The target is an HTH araC/xylS-type domain-containing protein from Halomonas sulfidaeris.

Target sequence: MIRRYAASLPSNADGWLAGLRDPAVGRALRLLHRDCARHWTVAELAREAGMSRTILSERFTALLGIPPMSYLTSWRMQRAASLLSAGTATLAQITDEIGYESEASFSRAFKRMTGLSPAHWRQSARHR

Starting nanobody, numbered sequentially along the chain: EVQLVESGGGLVQAGGSLRLSCVASGITLSDDPLAWYRQPPGNERDWVATITPEETFYADSVKGRFTVSRDNAKNTLYLQMNSLEPEDTATYYCWDITRFIWGQGTLVTVSS

Predicted starting complex, target first:
Amino acid sequence: MIRRYAASLPSNADGWLAGLRDPAVGRALRLLHRDCARHWTVAELAREAGMSRTILSERFTALLGIPPMSYLTSWRMQRAASLLSAGTATLAQITDEIGYESEASFSRAFKRMTGLSPAHWRQSARHR
Amino acid sequence: EVQLVESGGGLVQAGGSLRLSCVASGITLSDDPLAWYRQPPGNERDWVATITPEETFYADSVKGRFTVSRDNAKNTLYLQMNSLEPEDTATYYCWDITRFIWGQGTLVTVSS
């Protein structure tokens, strides 16, 4: 059974565990973590990671448990959660930082992913 | 070294109950927003519930039937699932949102 810890590692360990098992998936992970704001397609990610589109999708999902673009969405939302918790970035700044076209689309994705609006998340974080 | 491990899944008849557990190791879960997700067979992952230090949140499809809770002394997140329906059949995952960590999942099958 492939363990899923590669997807849960902090940025200083980006892709190294996945890279031990599948170097090309490791490269794809590093690309997504380093440049999450880029409007990636599966084809572009695969090319830069050294795989065909089909092979990337299959191997990435087998190793990490979710498809590459779903992983990117999840990573963007984690980045947004961190920025919201830090308390200084505006929604517009966060939207740009994570590569969303509008605050409305960011807010919908964030609530779908976390169950909380960005404003509510920020409010909750201030109690810590 | 950081792990989330889900357990408590299994086969249950409609109307039944299960309690899922998610045990963390290598980190302390206190104060982290924690969530449950589920992936029905052949479908995308759906958000189920979130717990913060102050509040709990539920997807409409599970409100009133599911309860999320945590025990910080045991470093464990729970999902109590009552009045289970066949549509609740899925692999359930816990997630530490802040740390971007998922567990391996535990399968729940609800038969009628």

Every structure and binding outcome described here is a computational prediction rather than a measurement.

## Mutant 1: R99->D

Real talk, is R99->D in the binder's CDR3 bad news for binding?

Prediction: Yes, binding suffers badly, and the starting design remains the parent sequence.

Binder R99 has no steady contact with the target, yet with aspartate in its place the complex cannot be modelled with confidence. The contacts do not explain this. Arginine may support the loop's shape or a favorable overall charge.

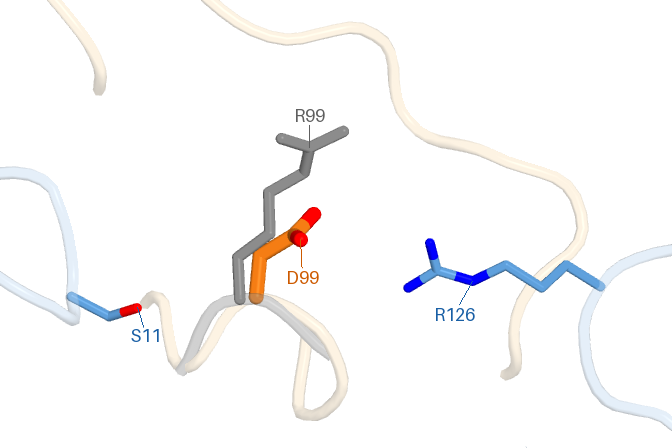
R99->D near target S11 and R126, with the old side chain in gray, the new one in orange and target residues in blue. Each close-up shows one of several predicted models, with close polar atoms joined by dashes; the discussion ignores those that don't recur across predictions.

## Mutant 2: D31->S and E54->D

Is the variant with D31->S in CDR1 and E54->D in CDR2 expected to keep, gain or lose binding?

Prediction: It is likely to gain binding, and it becomes the parent sequence.

Binder D31 rests against target R128, whereas serine only grazes it. Binder E54 hydrogen-bonds to target S124 and lies against H127, whereas the shorter aspartate just brushes H127. Thinner contacts do not account for a gain. The binder also shifts on the target, which may matter more, and neither mutation can take the credit alone.

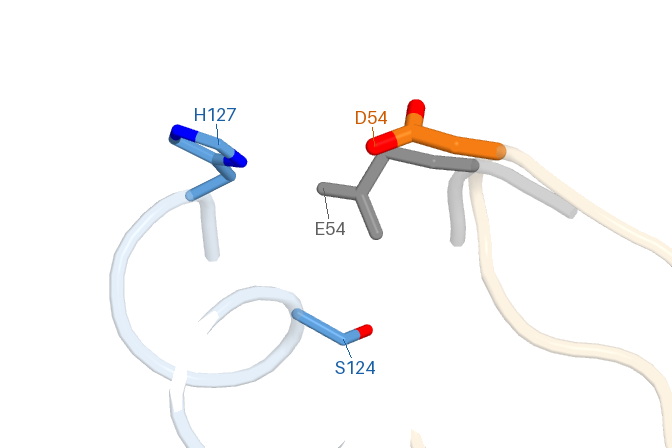
E54->D with target S124 and H127.

## Mutant 3: P33->H

Could you tell me whether P33->H in CDR1 improves the binder's affinity?

Prediction: Yes, affinity improves, and H33 joins the parent sequence.

Binder P33 sits against target W121 and R128, but proline's side chain cannot form hydrogen bonds. Histidine packs against W121 and S124 and hydrogen-bonds to S124 and R128 as the binder settles into a new position. A ring with polar nitrogens probably suits this end of the target, where a tryptophan lies beside polar side chains.

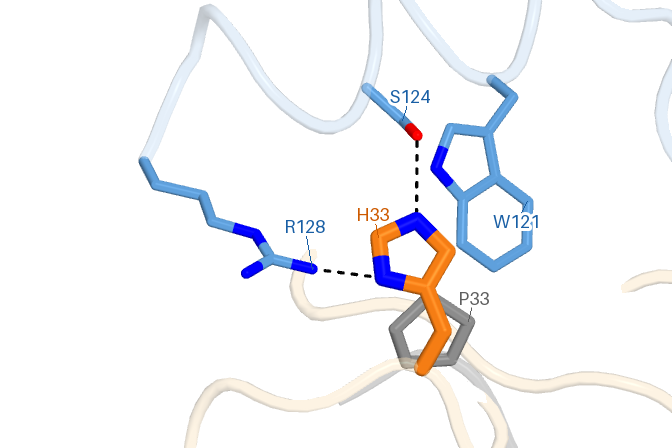
P33->H with target W121, S124 and R128.

## Mutant 4: S31->D

Is restoring the CDR1 aspartate with S31->D bad news for binding?

Prediction: No, it's neutral news, and the parent sequence keeps S31.

In the current parent, binder S31 reaches target R128 through a backbone hydrogen bond. Aspartate makes no lasting contact, even though its charge might seem a match for arginine. The lost bond apparently contributes little, perhaps because R128 is the last residue of the target chain and may move freely.

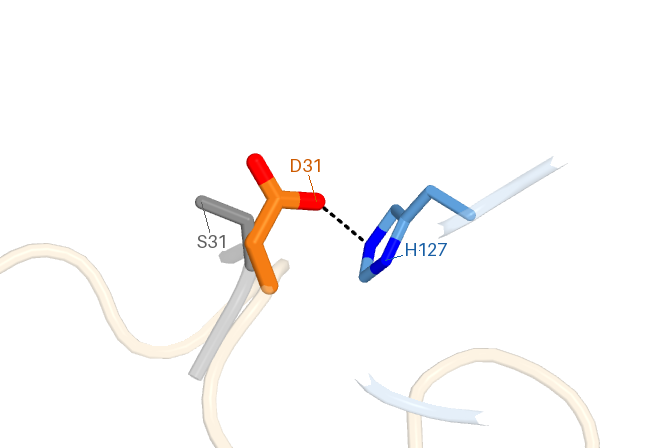
S31->D near target H127.

## Mutant 5: D54->E

Would you expect the CDR2 reversal D54->E to keep, gain or lose binding?

Prediction: It is likely to keep it, and D54 stays in the parent sequence.

Binder D54 only skims target H127. Glutamate, one carbon longer, lies against that histidine and hydrogen-bonds to it, with no clear benefit. An exposed hydrogen bond may do little more than replace one with water. Both mutations of mutant 2 have now been reversed singly with little effect, though in a parent that also carries H33.

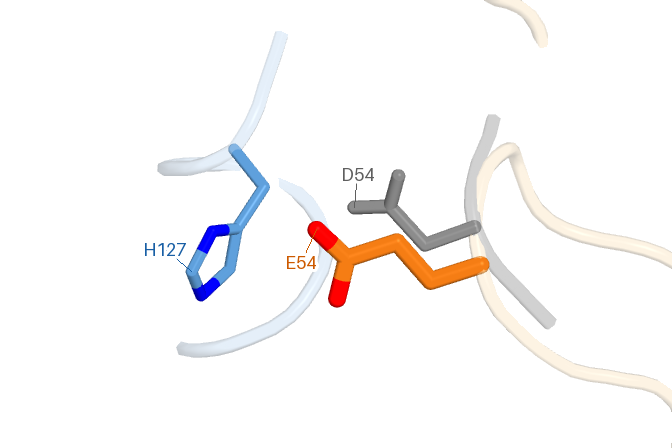
D54->E with target H127.

## Mutant 6: W95->N

Does W95->N, at the base of CDR3, improve affinity for the target?

Prediction: No, affinity is steady, and the parent sequence is unchanged.

Binder W95 leans on target S74, and the much smaller asparagine has no stable contact. The binder repositions, and its framework E44 picks up a hydrogen bond to target S70. That bond may offset the loss, or the tryptophan may contribute little despite its size.

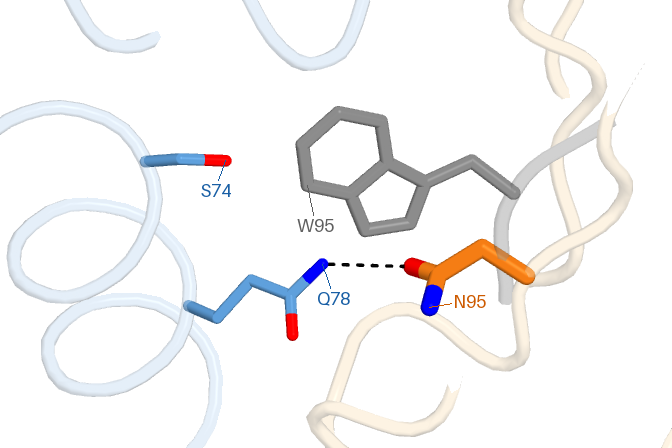
W95->N with target S74 and Q78.

## Mutant 7: F100->T

Real talk, does F100->T in CDR3 spell trouble for binding?

Prediction: Yes, binding suffers heavily, so the parent sequence keeps F100.

Binder F100 lies along a target helix, against Y71, S74, W75 and Q78. Threonine makes only glancing contact with Q78 and with target A7, S8, L9 and D14. A small polar side chain probably cannot cover this partly aromatic patch as a phenyl ring does. Binder D32 gains a salt bridge to target R128, but it does not make up the difference.

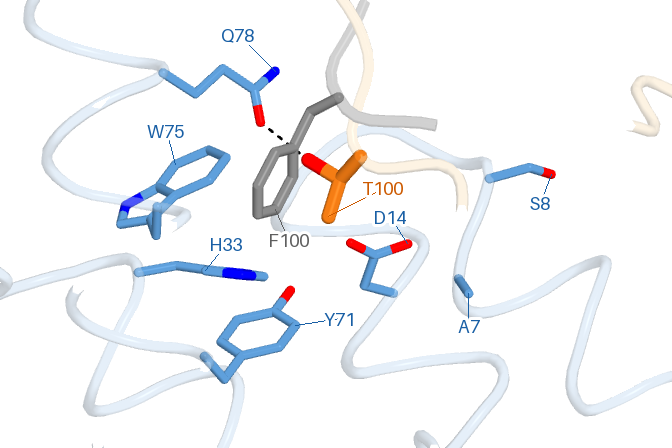
F100->T with target residues including Y71, W75 and Q78.

## Mutant 8: I97->L and F100->Y

I would be grateful to learn whether I97->L with F100->Y, both in CDR3, is expected to keep, gain or lose binding.

Prediction: It is likely to lose a great deal of binding, and neither mutation is kept.

Binder I97 touches target W121, and leucine keeps that contact while adding T114. Tyrosine at binder position 100 still meets target Y71, S74 and Q78, and adds contact with S11 and a backbone hydrogen bond to Q78, but it loses W75. The hydroxyl may push the ring off that tryptophan. Leucine's different branching could also be responsible, since the two mutations are made together.

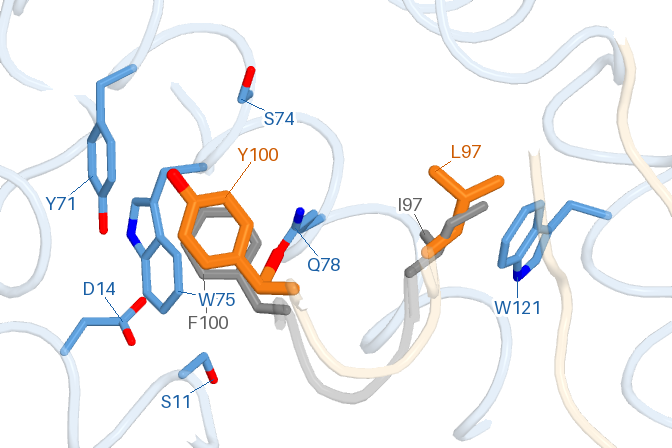
F100->Y and I97->L with target residues including Y71, W75, Q78 and W121.

## Mutant 9: S31->F and R99->I

Do S31->F in CDR1 and R99->I in CDR3 together improve affinity?

Prediction: No, affinity drops sharply, and the parent sequence stands.

Phenylalanine loses the backbone hydrogen bond from binder S31 to target R128 and finds no steady partner. Isoleucine just reaches target S8, where R99 had no persistent contact, and binder W95 gains contact with target M113. These small changes do not explain so large a loss. Mutant 4 loses the same bond harmlessly and mutant 1 also removes R99, so suspicion falls on position 99, although the bulky F31 cannot be ruled out.

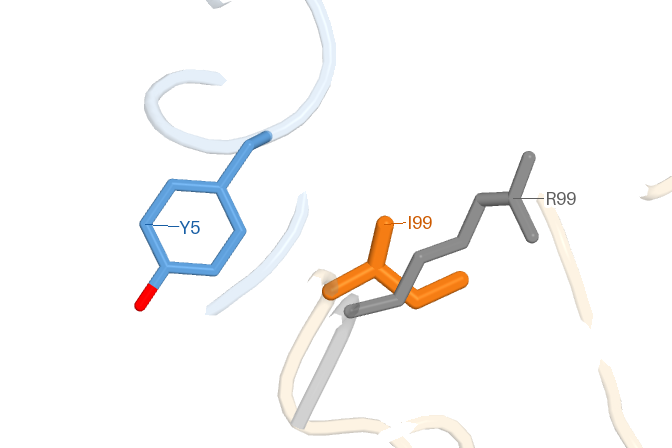
R99->I near target Y5.

## Mutant 10: F57->G

Is F57->G in CDR2 bad news for binding?

Prediction: Yes, binding suffers severely, and F57 stays in the parent sequence.

Binder F57 covers target L116, in a loop, and H120, in the helix that follows. With glycine there is no reliable model of the complex, so the new contacts are unknown. Removing the ring probably takes away important nonpolar packing, and glycine's flexibility may also loosen the binder's backbone.

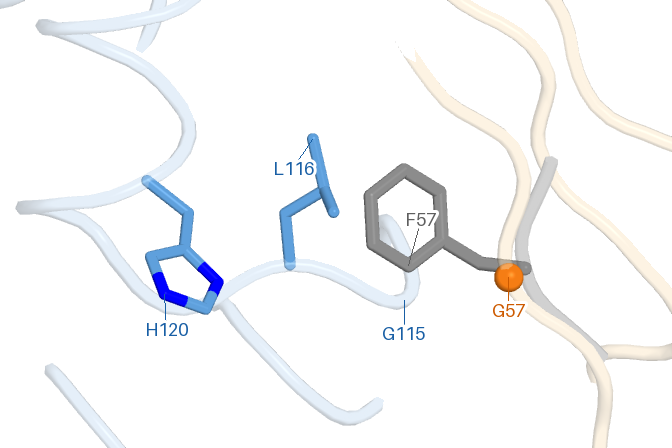
F57->G with target G115, L116 and H120.

## Mutant 11: W95->F and T98->Y

Should the CDR3 variant with W95->F and T98->Y keep, gain or lose binding?

Prediction: It is likely to gain binding, and both mutations enter the parent sequence.

Binder T98 offers only a backbone hydrogen bond to target Q78. Tyrosine keeps it, packs against target A81, S82, S85, W121 and R128, and hydrogen-bonds to S85 and W121. Its ring thus spans two helices while its hydroxyl finds polar partners. Meanwhile, F95 gives up the tryptophan's contact with target S74, and binder Y37 no longer packs against target M113. Y98 is the likelier source of the gain, though it is not tested alone.

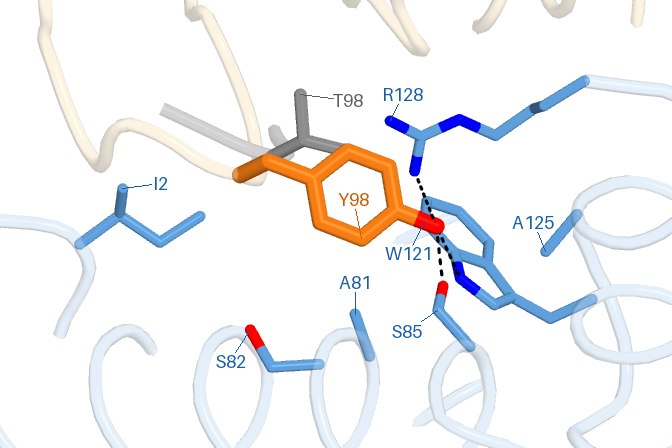
T98->Y with target residues including A81, S82, S85, W121 and R128.

## Mutant 12: S31->D and F100->L

I'd be much obliged if you could tell me whether S31->D in CDR1 with F100->L in CDR3 improves affinity.

Prediction: No, affinity drops, and both mutations are set aside.

Binder S31 now only grazes target R128, and aspartate has no steady contact. Leucine preserves the contacts of binder F100 with target Y71, S74, W75 and Q78, but misses the target's H33, which the ring reaches in this parent. Binder Y37 regains its packing against target M113. Since S31->D was neutral earlier, leucine is the more probable cause of the decline.

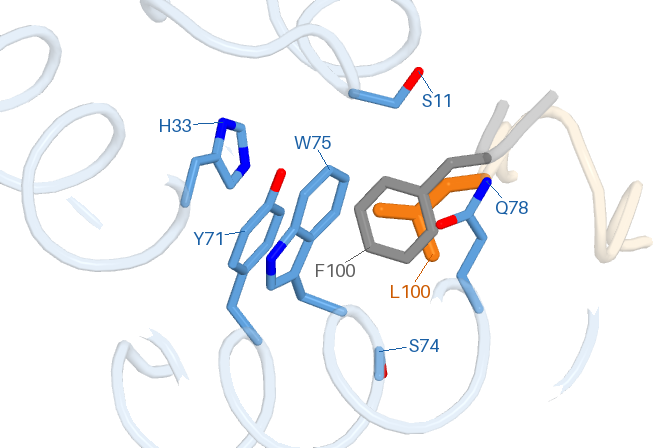
F100->L with target residues including H33, Y71, W75 and Q78.

## Mutant 13: T52->S

Real talk, is T52->S in CDR2 bad news for binding?

Prediction: No, the news is neutral, and the parent sequence keeps T52.

Binder T52 rests on target S124, and serine, lacking the methyl group, makes only faint contact. Elsewhere, binder I97 gains contacts with target M77, Q78 and A81. Either these compensate or the methyl group matters little.

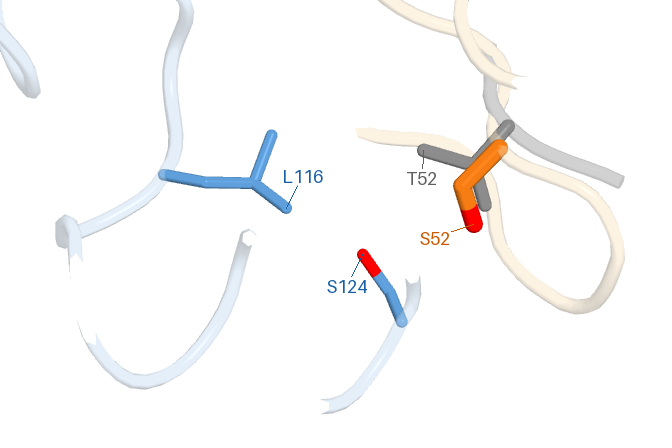
T52->S with target L116 and S124.

## Mutant 14: F100->L

On its own, is F100->L in CDR3 expected to keep, gain or lose binding?

Prediction: It is likely to lose binding, so F100 remains in the parent sequence.

Leucine again holds target Y71, S74, W75 and Q78 but not the target's H33. The binder shifts, and its Y98 slips off target S82. This mutation is therefore enough to explain the predicted loss in mutant 12. Leucine costs less than threonine did in an earlier parent, which suggests that nonpolar bulk helps here and a flat phenyl ring fits better still.

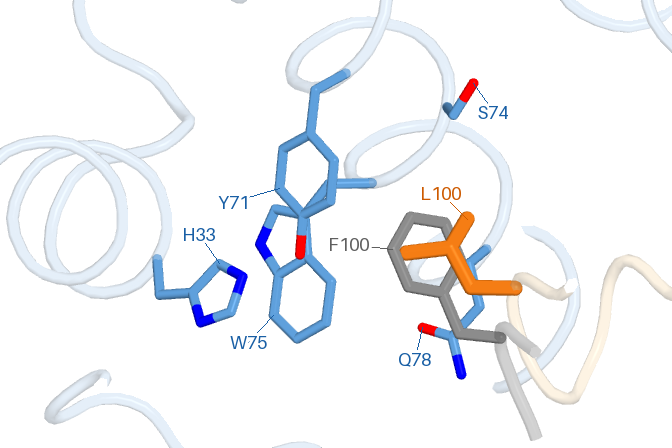
F100->L with target H33, Y71, S74, W75 and Q78.

## Mutant 15: F57->Y and Y98->T

Could you tell me whether F57->Y in CDR2 with Y98->T in CDR3 improves affinity?

Prediction: No, affinity drops steeply, and the parent sequence is retained.

Tyrosine at binder position 57 keeps target L116 but loses H120. Threonine at position 98 keeps only the backbone hydrogen bond to target Q78, giving up the tyrosine's contacts with A81, S82, S85, W121 and R128, and the binder moves. The result is consistent with an important role for Y98, but the added hydroxyl at 57 may share the blame.

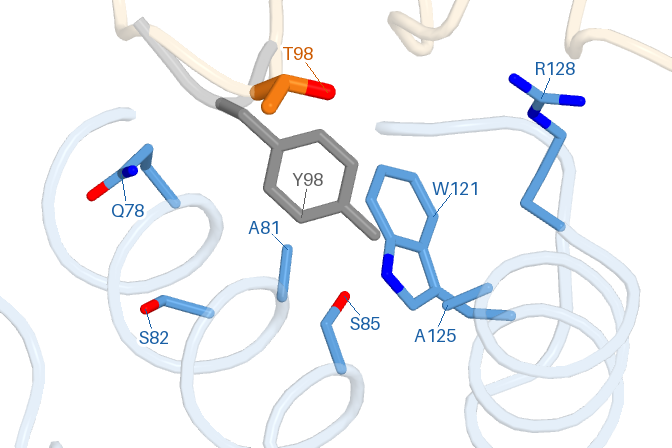
Y98->T with target residues including Q78, A81, S85 and W121.

## Mutant 16: F57->W and I101->R

Are F57->W in CDR2 and I101->R in CDR3 bad news for binding?

Prediction: Yes, binding suffers, and neither mutation is carried forward.

Tryptophan meets target L116 and H120 just as binder F57 does. Binder I101 brushes target N12, while arginine brushes S11 and D14 instead. The contacts offer no clear explanation. The larger ring may fit less well, or arginine may disturb CDR3 without gaining a firm partner.

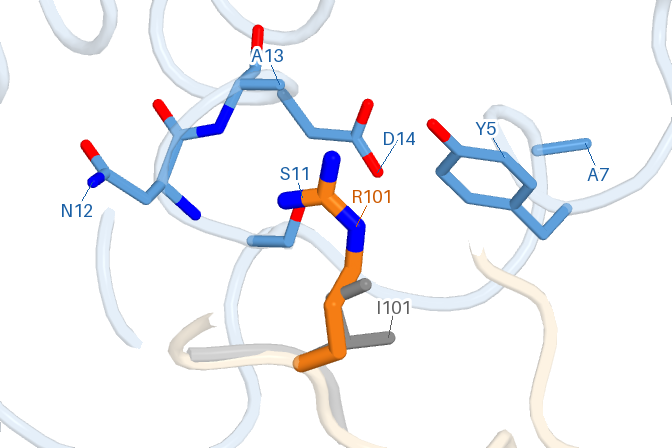
I101->R with target residues including S11, N12 and D14.

## The resulting design

The best design overall is mutant 11, which carries D31->S, P33->H, E54->D, W95->F and T98->Y. It is predicted to bind far better than the starting nanobody, and its interface is modelled with confidence.

Final sequence: EVQLVESGGGLVQAGGSLRLSCVASGITLSSDHLAWYRQPPGNERDWVATITPDETFYADSVKGRFTVSRDNAKNTLYLQMNSLEPEDTATYYCFDIYRFIWGQGTLVTVSS

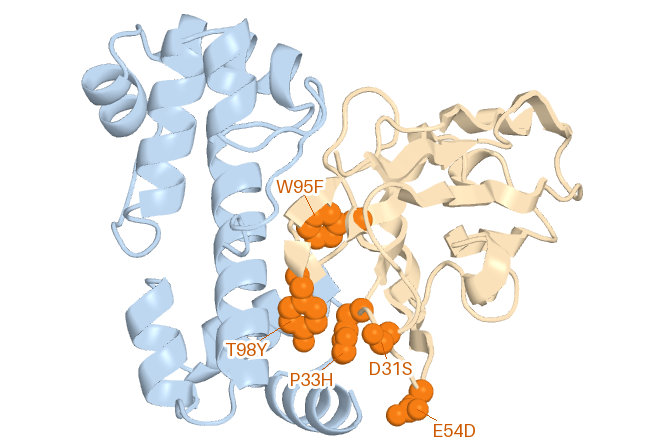
The whole final complex, with the target in pale blue, the binder in pale orange and the side chains that differ from the start as orange spheres.

## What this target wants from a binder

The predictions favor rings at four binder positions. Phenylalanine at 100 covers target H33, Y71, S74, W75 and Q78, and phenylalanine at 57 covers L116 and H120. Where the target offers hydrogen-bonding partners around W121, polar rings are favored: histidine at 33 bonds to S124, and tyrosine at 98 to S85 and W121.

Around these, binder Y37, R45, W47 and T50 hydrogen-bond to the target backbone at G65, M113 and T114, binder E55 bonds to target H120, and binder I97 packs against W121. None of these is mutated alone, so their individual worth is unknown. There is some latitude at binder positions 31 (serine or aspartate), 52 (threonine or serine), 54 (aspartate or glutamate) and 95 (which tolerates even asparagine).

The predictions argue against smaller side chains at 57 and 100. Larger aromatics there also fare poorly, though they are tried only alongside other mutations. They favor keeping binder R99 as well: it makes no steady contact with the target, yet both mutants that replace it are predicted to bind far worse.